# Nanobody substitutions at the interface with a RelE/ParE family toxin

The target was a bacterial type II toxin-antitoxin system RelE/ParE family toxin.

Target sequence: MIKIIYTKQSLKHLQQIKEFISKNNPQNANNFLLKIKQQIELLVEFPQIGKVNLTMNHENIRDYVVQGYKIIYKINDNNILIIAVYKNTNFDESILSKYK

Starting nanobody, numbered sequentially along the chain: EVQLVESGGGLVQAGDSLRLSCTASGRISDNEFVAWFRQAPGKEREFVSVIIWATRGADYADSVRGRFSISADSAKNTVYLQMNSLKPEDTAVYYCAVKRLYSGDRGRSPIDGAHWGQGTQVTVSS

Predicted structure:
């Protein structure tokens, strides 16, 4: 069974999103994160629903956009690695080269 | 009850194109996906393509990748499968299915418990 694995950075991104939404609408923060996580779980069954990441242009590094958040992930033989989750932030995609 | 109607099948020559449609009787919601499967004579039903309703993310079986394209029209509650460069091996009854996204269930097939249409025949002669 293929597993979802989160990088430390992606977990930090998700926590930051939770905190941001909680400030604006605390009742919706957990529901919103659940929706994002449900979409991430689809990558186990349908790993190519995201588009090839244009920065890396590598077949196995892909972007999947959910409600305006870009999920950057890598398809590995035994897992789907969630590298980053961001919206309107200064995420430096040049660091993705280390996941090639 | 949700009803799905496939259409657009027919008899074509190898190399031809066909466009299949799958129309749902009820509104397809943002927590659902639509998939195409096919079943050739004497074979098990096999996955062809999927579209995630909310995101329009799509995936394909390796045997059709690059030749088939899935799309959706939310105003018409319809999913399309554009099939190009058809081969005799694509001959099958094509079924669409709609299913709610799994939440919290590990190891289960995403298509278990889906609602299926009655199918449309595609025949590709050599």
């Amino acid at each position: 069974m293929i597993k979802i694995i989160y990088t430390k950075q992606s977990l930090k991104h998700l926590q930051q999103i939770k905190e941001f939404i909680s400030k604006n609408n605390p009742q919706n923060a957990n529901n919103f994160l659940l929706k994002i996580k449900q979409q991430i779980e689809l990558l186990v069954e349908f790993p190519q629903i995201g588009k090839v990441n244009l920065t890396m242009n590598h077949e196995n590094i892909r972007d999947y956009v959910v409600q305006g958040y870009k999920i950057i992930y890598k398809i590995n033989d035994n897992n789907i690695l969630i590298i980053a989750v961001y919206k309107n932030t200064n995420f430096d995609e040049s660091i993705l080269s280390k996941y090639k | 009850e949700v009803q799905l109607v496939e259409s657009g099948g027919g008899l074509v020559q190898a190399g031809d194109s066909l466009r299949l449609s799958c129309t749902a009787s009820g509104r397809i919601s943002d927590n659902e996906f639509v998939a195409w499967f096919r079943q050739a004579p004497g074979k098990e039903r096999e996955f062809v393509s999927v579209i995630i309703w909310a995101t329009r993310g799509a995936d394909y079986a390796d045997s059709v990748r690059g030749r088939f394209s899935i799309s959706a029209d939310s105003a018409k509650n319809t999913v399309y499968l554009q099939m190009n460069s058809l081969k005799p091996e694509d001959t099958a009854v094509y079924y669409c299915a709609v299913k709610r996204l799994y939440s919290g269930d590990r190891g289960r097939s995403p298509i278990d418990g889906a609602h299926w249409g009655q199918g449309t025949q595609v025949t590709v002669s050599s």

All structures were computed, and every statement about binding rests on a prediction, not a measurement.

## CDR2 and the adjoining target surface

The first trial changed binder Asp59 to Leu. The aspartate lay against target Phe46 and Gln48 and hydrogen-bonded to the Gln48 backbone. The substitution was predicted to reduce affinity, and the starting design remained the reference, the best design so far. No reliable binding geometry emerged, perhaps because a leucine side chain cannot form that bond.

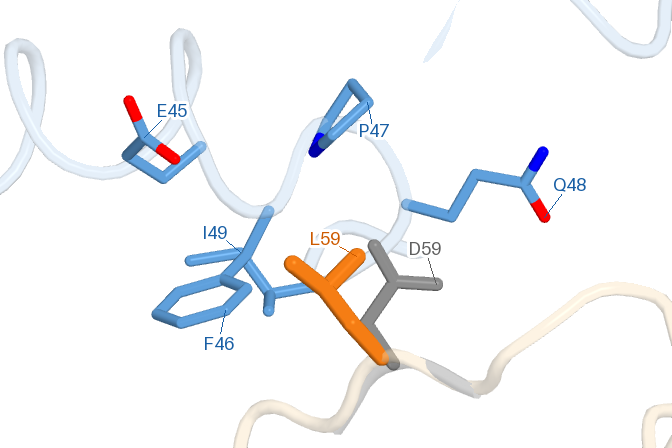
Superposed view of Asp59 to Leu near target Phe46 and Gln48, with the old side chain gray, the new one orange and target residues blue. Here and below, any dashes link polar atoms that lie close in one sampled model; only those that persist from model to model count as bonds in the text.

The second trial changed Ala54 to Ser, at a binder position with no persistent target contact. Relative to the reference, this left the predicted association essentially unaltered, and it was not kept. The serine only grazed target Gln39, suggesting a peripheral site.

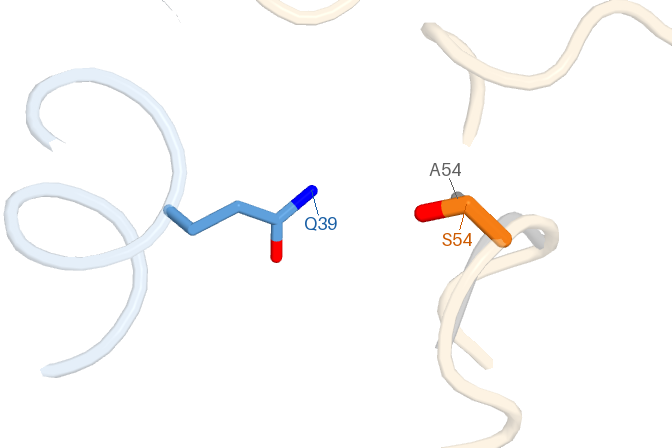
Ala54 to Ser beside target Gln39.

The third trial combined Gly57 to Arg with Ala58 to Thr. Both original residues brushed target Ile49, and Ala58 also brushed Gln48. Introduced into the binder, the pair compromised predicted affinity and was discarded. The complex could not be modelled with confidence. Arginine may have been too bulky for a glycine site, although the two effects were not separated.

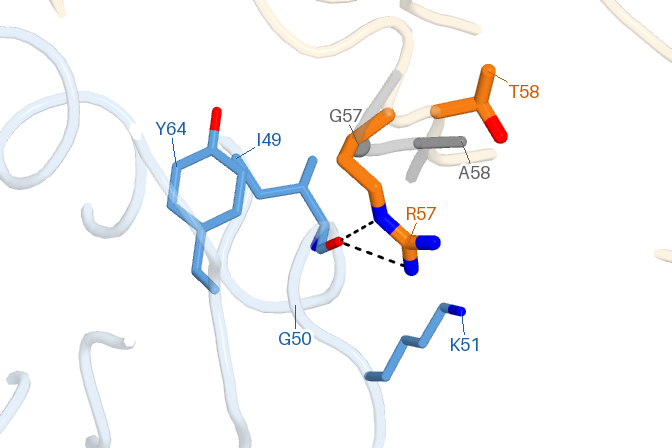
Gly57 to Arg and Ala58 to Thr near target Ile49 and Tyr64.

## CDR3 and the target helix

The fourth trial changed binder Pro110 to Lys, replacing a ring that rested on target Glu45 and Phe46. The substitution enhanced predicted affinity, and the variant became the reference. Lys110 itself made no lasting contact, but binder Arg106 now lay against target Glu45, while binder Arg108 bonded to the Glu45 backbone and rested on Phe46. Removing the rigid proline probably let CDR3 rearrange, and positive charge may have suited the acidic helix.

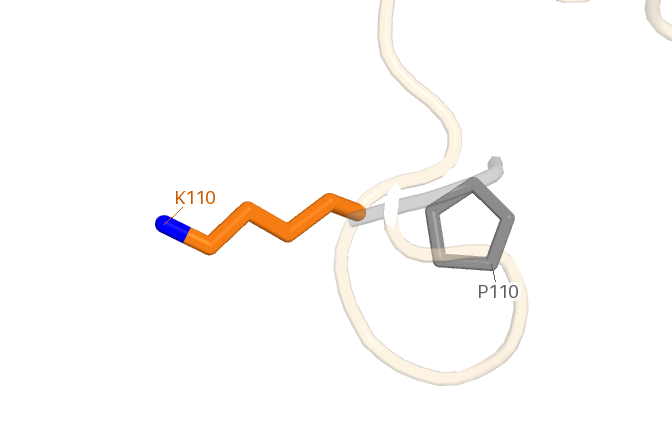
Superposed view of Pro110 to Lys, with no target residue close enough to be drawn.

The fifth trial paired Gly104 to Glu with Ser109 to Leu, at positions that lightly touched target Glu41 and Glu45, respectively. Relative to the reference, these weakened the modelled association and were dropped. Binder Leu109 reached target Phe46 and binder Tyr102 reached Gln38, but Glu104 held no contact and the interactions of binder Arg106 and Arg108 disappeared. Repulsion between glutamates or a reshaped loop could account for the loss.

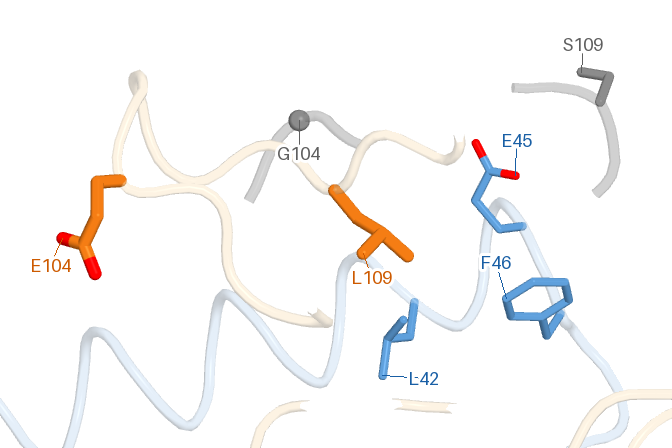
Superposed view of Ser109 to Leu and Gly104 to Glu, with target Leu42, Glu45 and Phe46.

The sixth trial combined Ala58 to Thr with Asp105 to Arg. The alanine skimmed target Gln48 and Ile49, and the aspartate skimmed Glu45. Introduced into the binder, they improved predicted affinity, and both were carried forward. Thr58 behaved like the alanine, Arg105 grazed target Glu41, and binder Phe33 gained contact with target Leu42, although binder Arg106 and Arg108 disengaged. Reversing a negative charge near target glutamates was a plausible cause, but neither substitution was tested alone. Threonine's acceptance here also cast suspicion on Arg57 in the third trial.

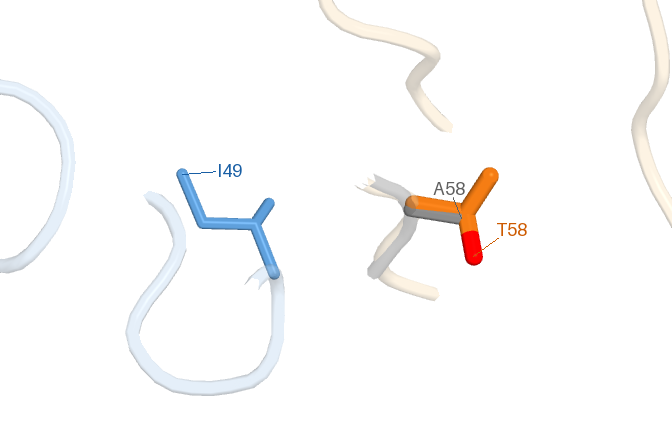
Ala58 to Thr beside target Ile49.

The seventh trial joined Ala54 to Ser with Gly107 to Asn, replacing residues that had no regular target contact. The substitutions were about neutral with respect to predicted affinity, and the reference stood. Ser54 hydrogen-bonded to target Gln39, while Asn107 remained unengaged. An exposed hydrogen bond may gain little, since it replaces bonds to water.

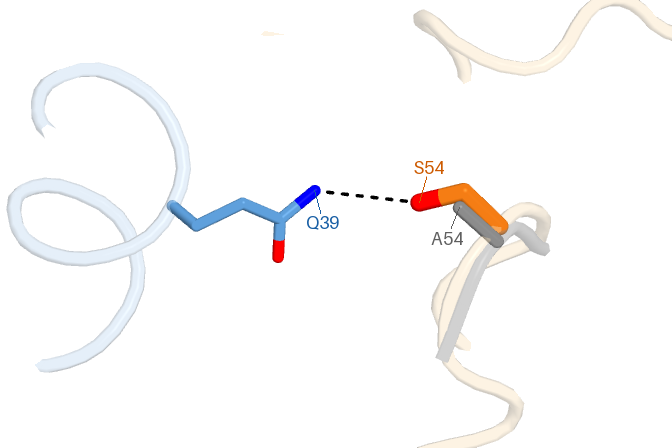
Ala54 to Ser with target Gln39.

The eighth trial changed Ser103 to Arg and Arg106 to Tyr, neither original residue being consistently in contact. Relative to the reference, the pair strengthened the predicted association and was adopted. Tyr106 settled against target Leu42 and Phe46, and binder Arg108 regained its bond to the Glu45 backbone. An aromatic ring covering exposed hydrophobic side chains was the likeliest explanation, although Arg103, which made no stable contact, may have contributed through charge.

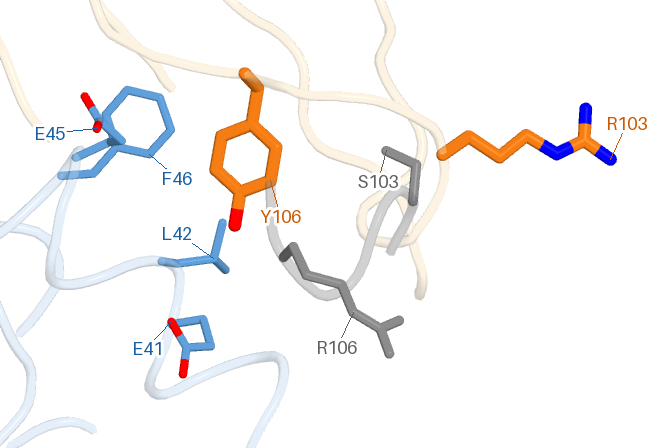
Superposed view of Arg106 to Tyr and Ser103 to Arg, with target Glu41, Leu42, Glu45 and Phe46.

## CDR2 and CDR3 around Leu42, Phe46 and Tyr64

The ninth trial combined Asp59 to Asn with Tyr106 to Asp. The aspartate contacted target Phe46 and Gln48, bonding to the latter's backbone, and the tyrosine covered Leu42 and Phe46. Introduced into the binder, the pair severely compromised predicted affinity and was rejected. The nanobody docked differently, with Asn59 against target Tyr64 and bonded to it and to the Val65 backbone, and Asp106 just reaching target Met1. The new bonds apparently did not compensate for leaving the original site.

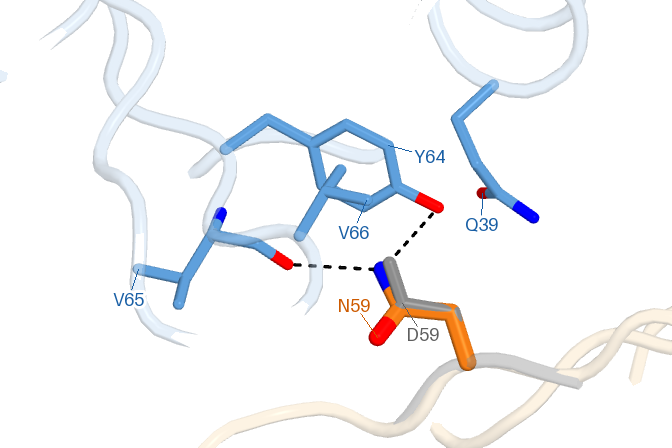
Superposed view of Asp59 to Asn, with target Gln39, Tyr64, Val65 and Val66.

The tenth trial changed Tyr106 to Arg and Gly107 to His. The tyrosine lay on target Leu42 and Phe46, and the glycine grazed Glu45. The substitutions sharply reduced predicted affinity and were not retained. Neither new residue held a target contact. This was consistent with a need for the aromatic ring, although histidine may also have disturbed the loop.

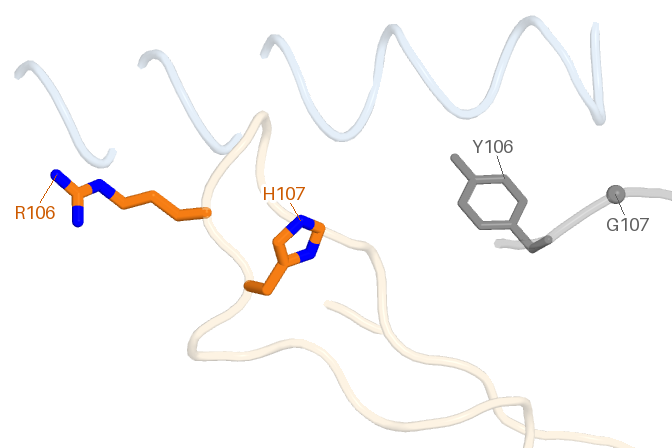
Superposed view of Tyr106 to Arg and Gly107 to His, with no target residue near enough to be drawn.

The eleventh trial paired Gly57 to Val, at the edge of target Ile49, with Tyr106 to Arg, over target Leu42 and Phe46. Relative to the reference, these greatly weakened the predicted association and were set aside. No dependable arrangement was found. Crowding in CDR2 and lost aromatic packing in CDR3 were both possible causes.

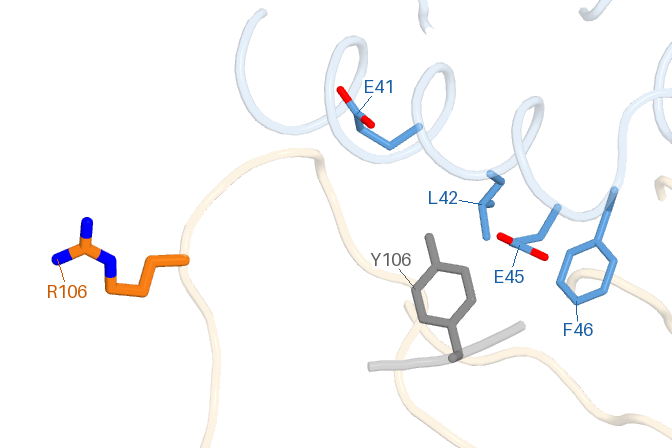
Superposed view of Tyr106 to Arg, with target Glu41, Leu42, Glu45 and Phe46.

The twelfth trial changed Thr55 to Trp and Tyr102 to Phe. The threonine leaned on and hydrogen-bonded to target Tyr64, whereas the binder tyrosine merely brushed Gln38. Introduced into the binder, the pair lowered predicted affinity markedly and was discarded. The binding mode became uncertain. Tryptophan was the likelier cause, since it replaced a small hydroxyl-bearing residue with a large ring, but it was not tested separately.

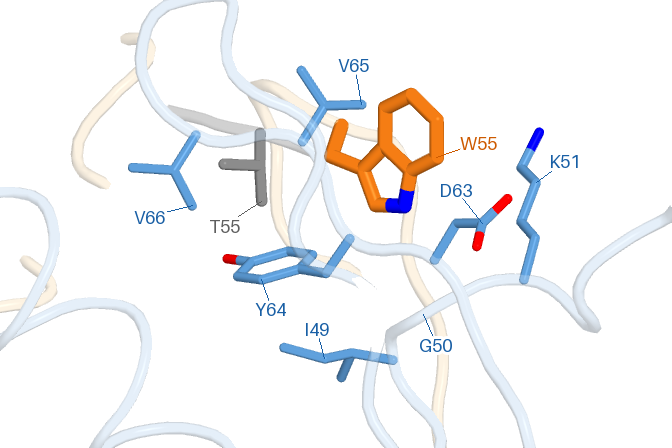
Thr55 to Trp near target Ile49, Asp63 and Tyr64.

## The binder surface facing Phe46 and Ile49

The thirteenth trial combined Phe33 to Ala with Ile52 to Thr. Phe33, in CDR1, contacted target Leu42 and Phe46, and Ile52 contacted Leu42 and Ile49. The substitutions greatly reduced predicted affinity and were dropped. The model gave no credible docking, probably because smaller side chains, one of them polar, left the hydrophobic patch poorly covered.

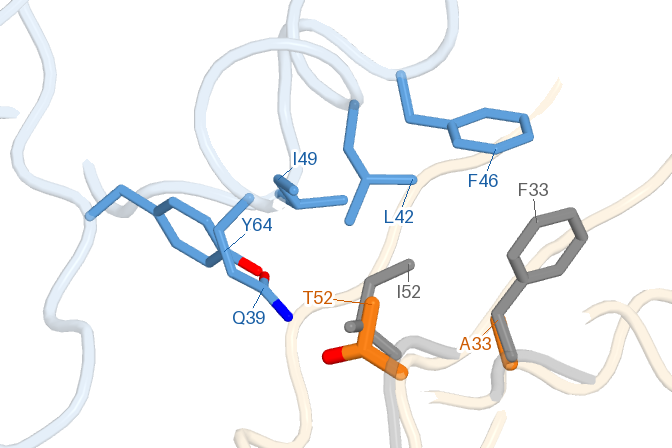
Superposed view of Ile52 to Thr and Phe33 to Ala, with target Leu42, Phe46 and Ile49.

The fourteenth trial changed only Asp59 to Glu, at the position beside target Phe46 that bonded to the Gln48 backbone. Relative to the reference, this weakened the predicted association considerably and was rejected. The nanobody could not be placed reliably. Because the charge was preserved, the site appeared to depend on aspartate's shorter reach.

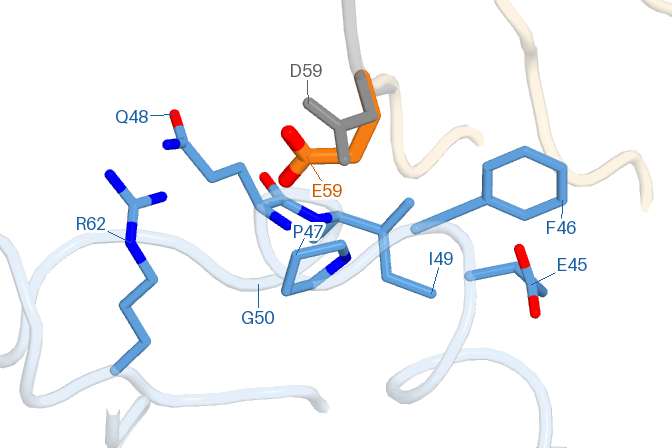
Superposed view of Asp59 to Glu, with target Phe46, Gln48 and Arg62.

The fifteenth trial changed Gly57 to Val alone, where the glycine skimmed target Ile49. Introduced into the binder, it severely compromised predicted affinity and was not kept. No convincing complex formed in the model. Valine was thus sufficient for a loss like that of the eleventh trial, possibly because the site lacked room or required a backbone conformation favored by glycine.

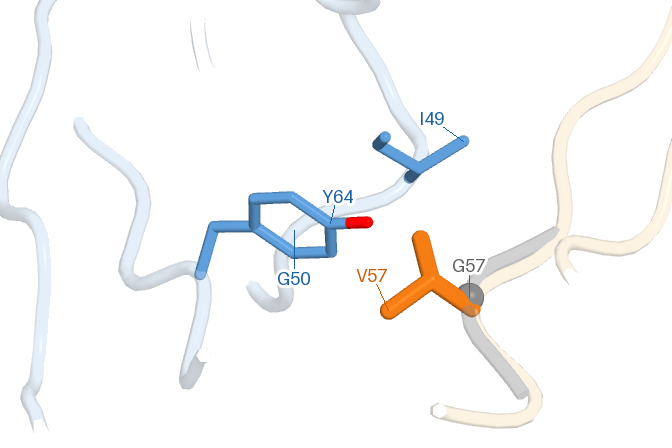
Superposed view of Gly57 to Val, with target Ile49, Gly50 and Tyr64.

The sixteenth trial paired Gly57 to Ile with Gly107 to Arg, replacing glycines that lightly touched target Ile49 and Glu45, respectively. The substitutions reduced predicted affinity steeply, and the reference stood. The docking was again unresolved. Isoleucine, branched like valine, could explain this, leaving the effect of Arg107 unknown.

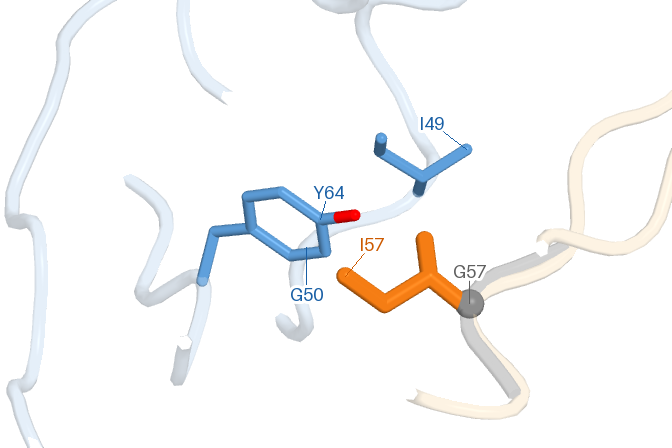
Superposed view of Gly57 to Ile, with target Ile49, Gly50 and Tyr64.

The seventeenth trial changed binder Val50 to Ile, where the valine abutted target Phe46. Relative to the reference, this greatly weakened the modelled association and was discarded. Ile50 still met Phe46, but binder Phe33 lost target Leu42 and Phe46, and binder Ile52 lost Leu42. The extra carbon may have wedged a closely fitted surface apart.

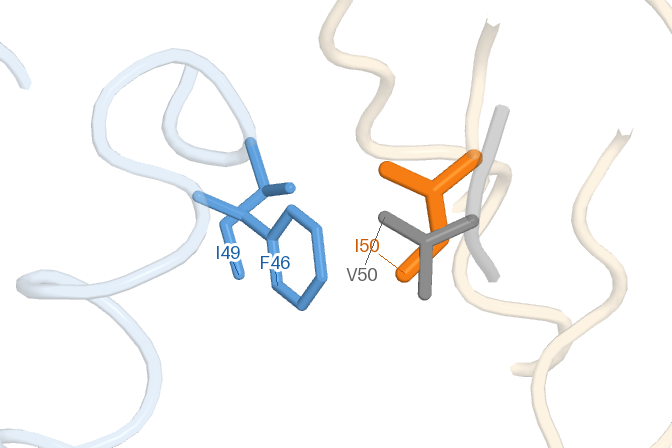
Val50 to Ile beside target Phe46 and Ile49.

The eighteenth trial combined Phe33 to Tyr with Asp59 to Ala. The phenylalanine rested on target Leu42 and Phe46, and the aspartate on Phe46 and Gln48, with its bond to the Gln48 backbone. Introduced into the binder, the pair gave a far lower predicted affinity and was dropped. In an altered orientation, Tyr33 kept the ring's partners and bonded to target Glu45, while Ala59 moved to Ile49. Losing the aspartate's bond was a plausible cause, though the added hydroxyl could have contributed.

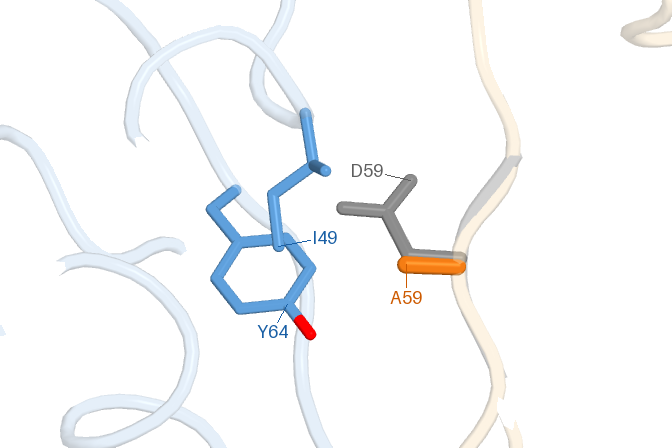
Superposed view of Asp59 to Ala, with target Ile49 and Tyr64.

The nineteenth trial changed Gly57 to Ala and Asp59 to Glu. The glycine grazed target Ile49, and the aspartate held Phe46 and Gln48. The substitutions strongly reduced predicted affinity and were rejected. The nanobody shifted, placing Ala57 on target Gln39 and Glu59 against Ile49 and Tyr64, with a hydrogen bond to the latter. Glu59 alone had already produced a large predicted loss, so alanine's share remained unclear.

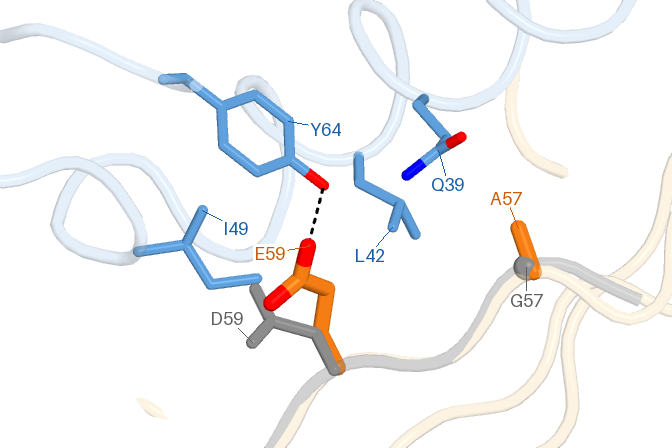
Superposed view of Asp59 to Glu and Gly57 to Ala, with target Gln39, Leu42, Ile49 and Tyr64.

## What the target wants from a binder

The best design came from the eighth trial and carried Ala58 to Thr, Ser103 to Arg, Asp105 to Arg, Arg106 to Tyr and Pro110 to Lys. Its predicted binding was far better than that of the starting nanobody, although confidence in the modelled interface was only moderate.

Final sequence: EVQLVESGGGLVQAGDSLRLSCTASGRISDNEFVAWFRQAPGKEREFVSVIIWATRGTDYADSVRGRFSISADSAKNTVYLQMNSLKPEDTAVYYCAVKRLYRGRYGRSKIDGAHWGQGTQVTVSS

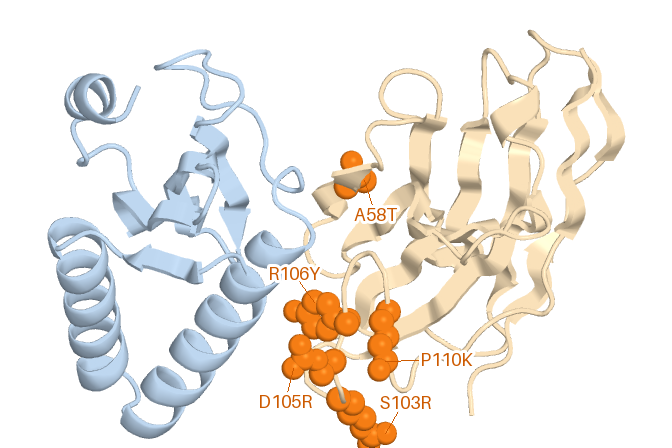
The whole final complex, with the target pale blue, the binder pale orange and the side chains that differ from the start as orange spheres.

The predictions favored close hydrophobic cover of target Leu42, Phe46 and Ile49. Binder Phe33 and Tyr106 laid aromatic rings on Leu42 and Phe46, binder Phe47 and Val50 met Phe46, binder Leu101 met Leu42, and binder Ile52 spanned Leu42 and Ile49. Polar contacts bordered this core: binder Asp59 and Arg65 bonded to target Gln48, binder Thr55 to target Tyr64, and binder Arg108 to the backbone of target Glu45. Phe47, Arg65, Leu101 and Arg108 were never substituted, so their roles were inferred from the models alone.

In the binder, the predictions favored aspartate at 59, glycine at 57, valine at 50 and lysine over proline at 110. With less certainty, because the substitutions came in pairs, they favored an aromatic residue at 106, a small hydrogen-bonding residue at 55, large nonpolar residues at 33 and 52, and a more positive CDR3 near target Glu41 and Glu45. Serine at binder position 54 made little difference. The changes to avoid, on these predictions, were added bulk at 50, 55 or 57, a charged residue in place of Tyr106, and any of the tested replacements for Asp59, even the closely related glutamate.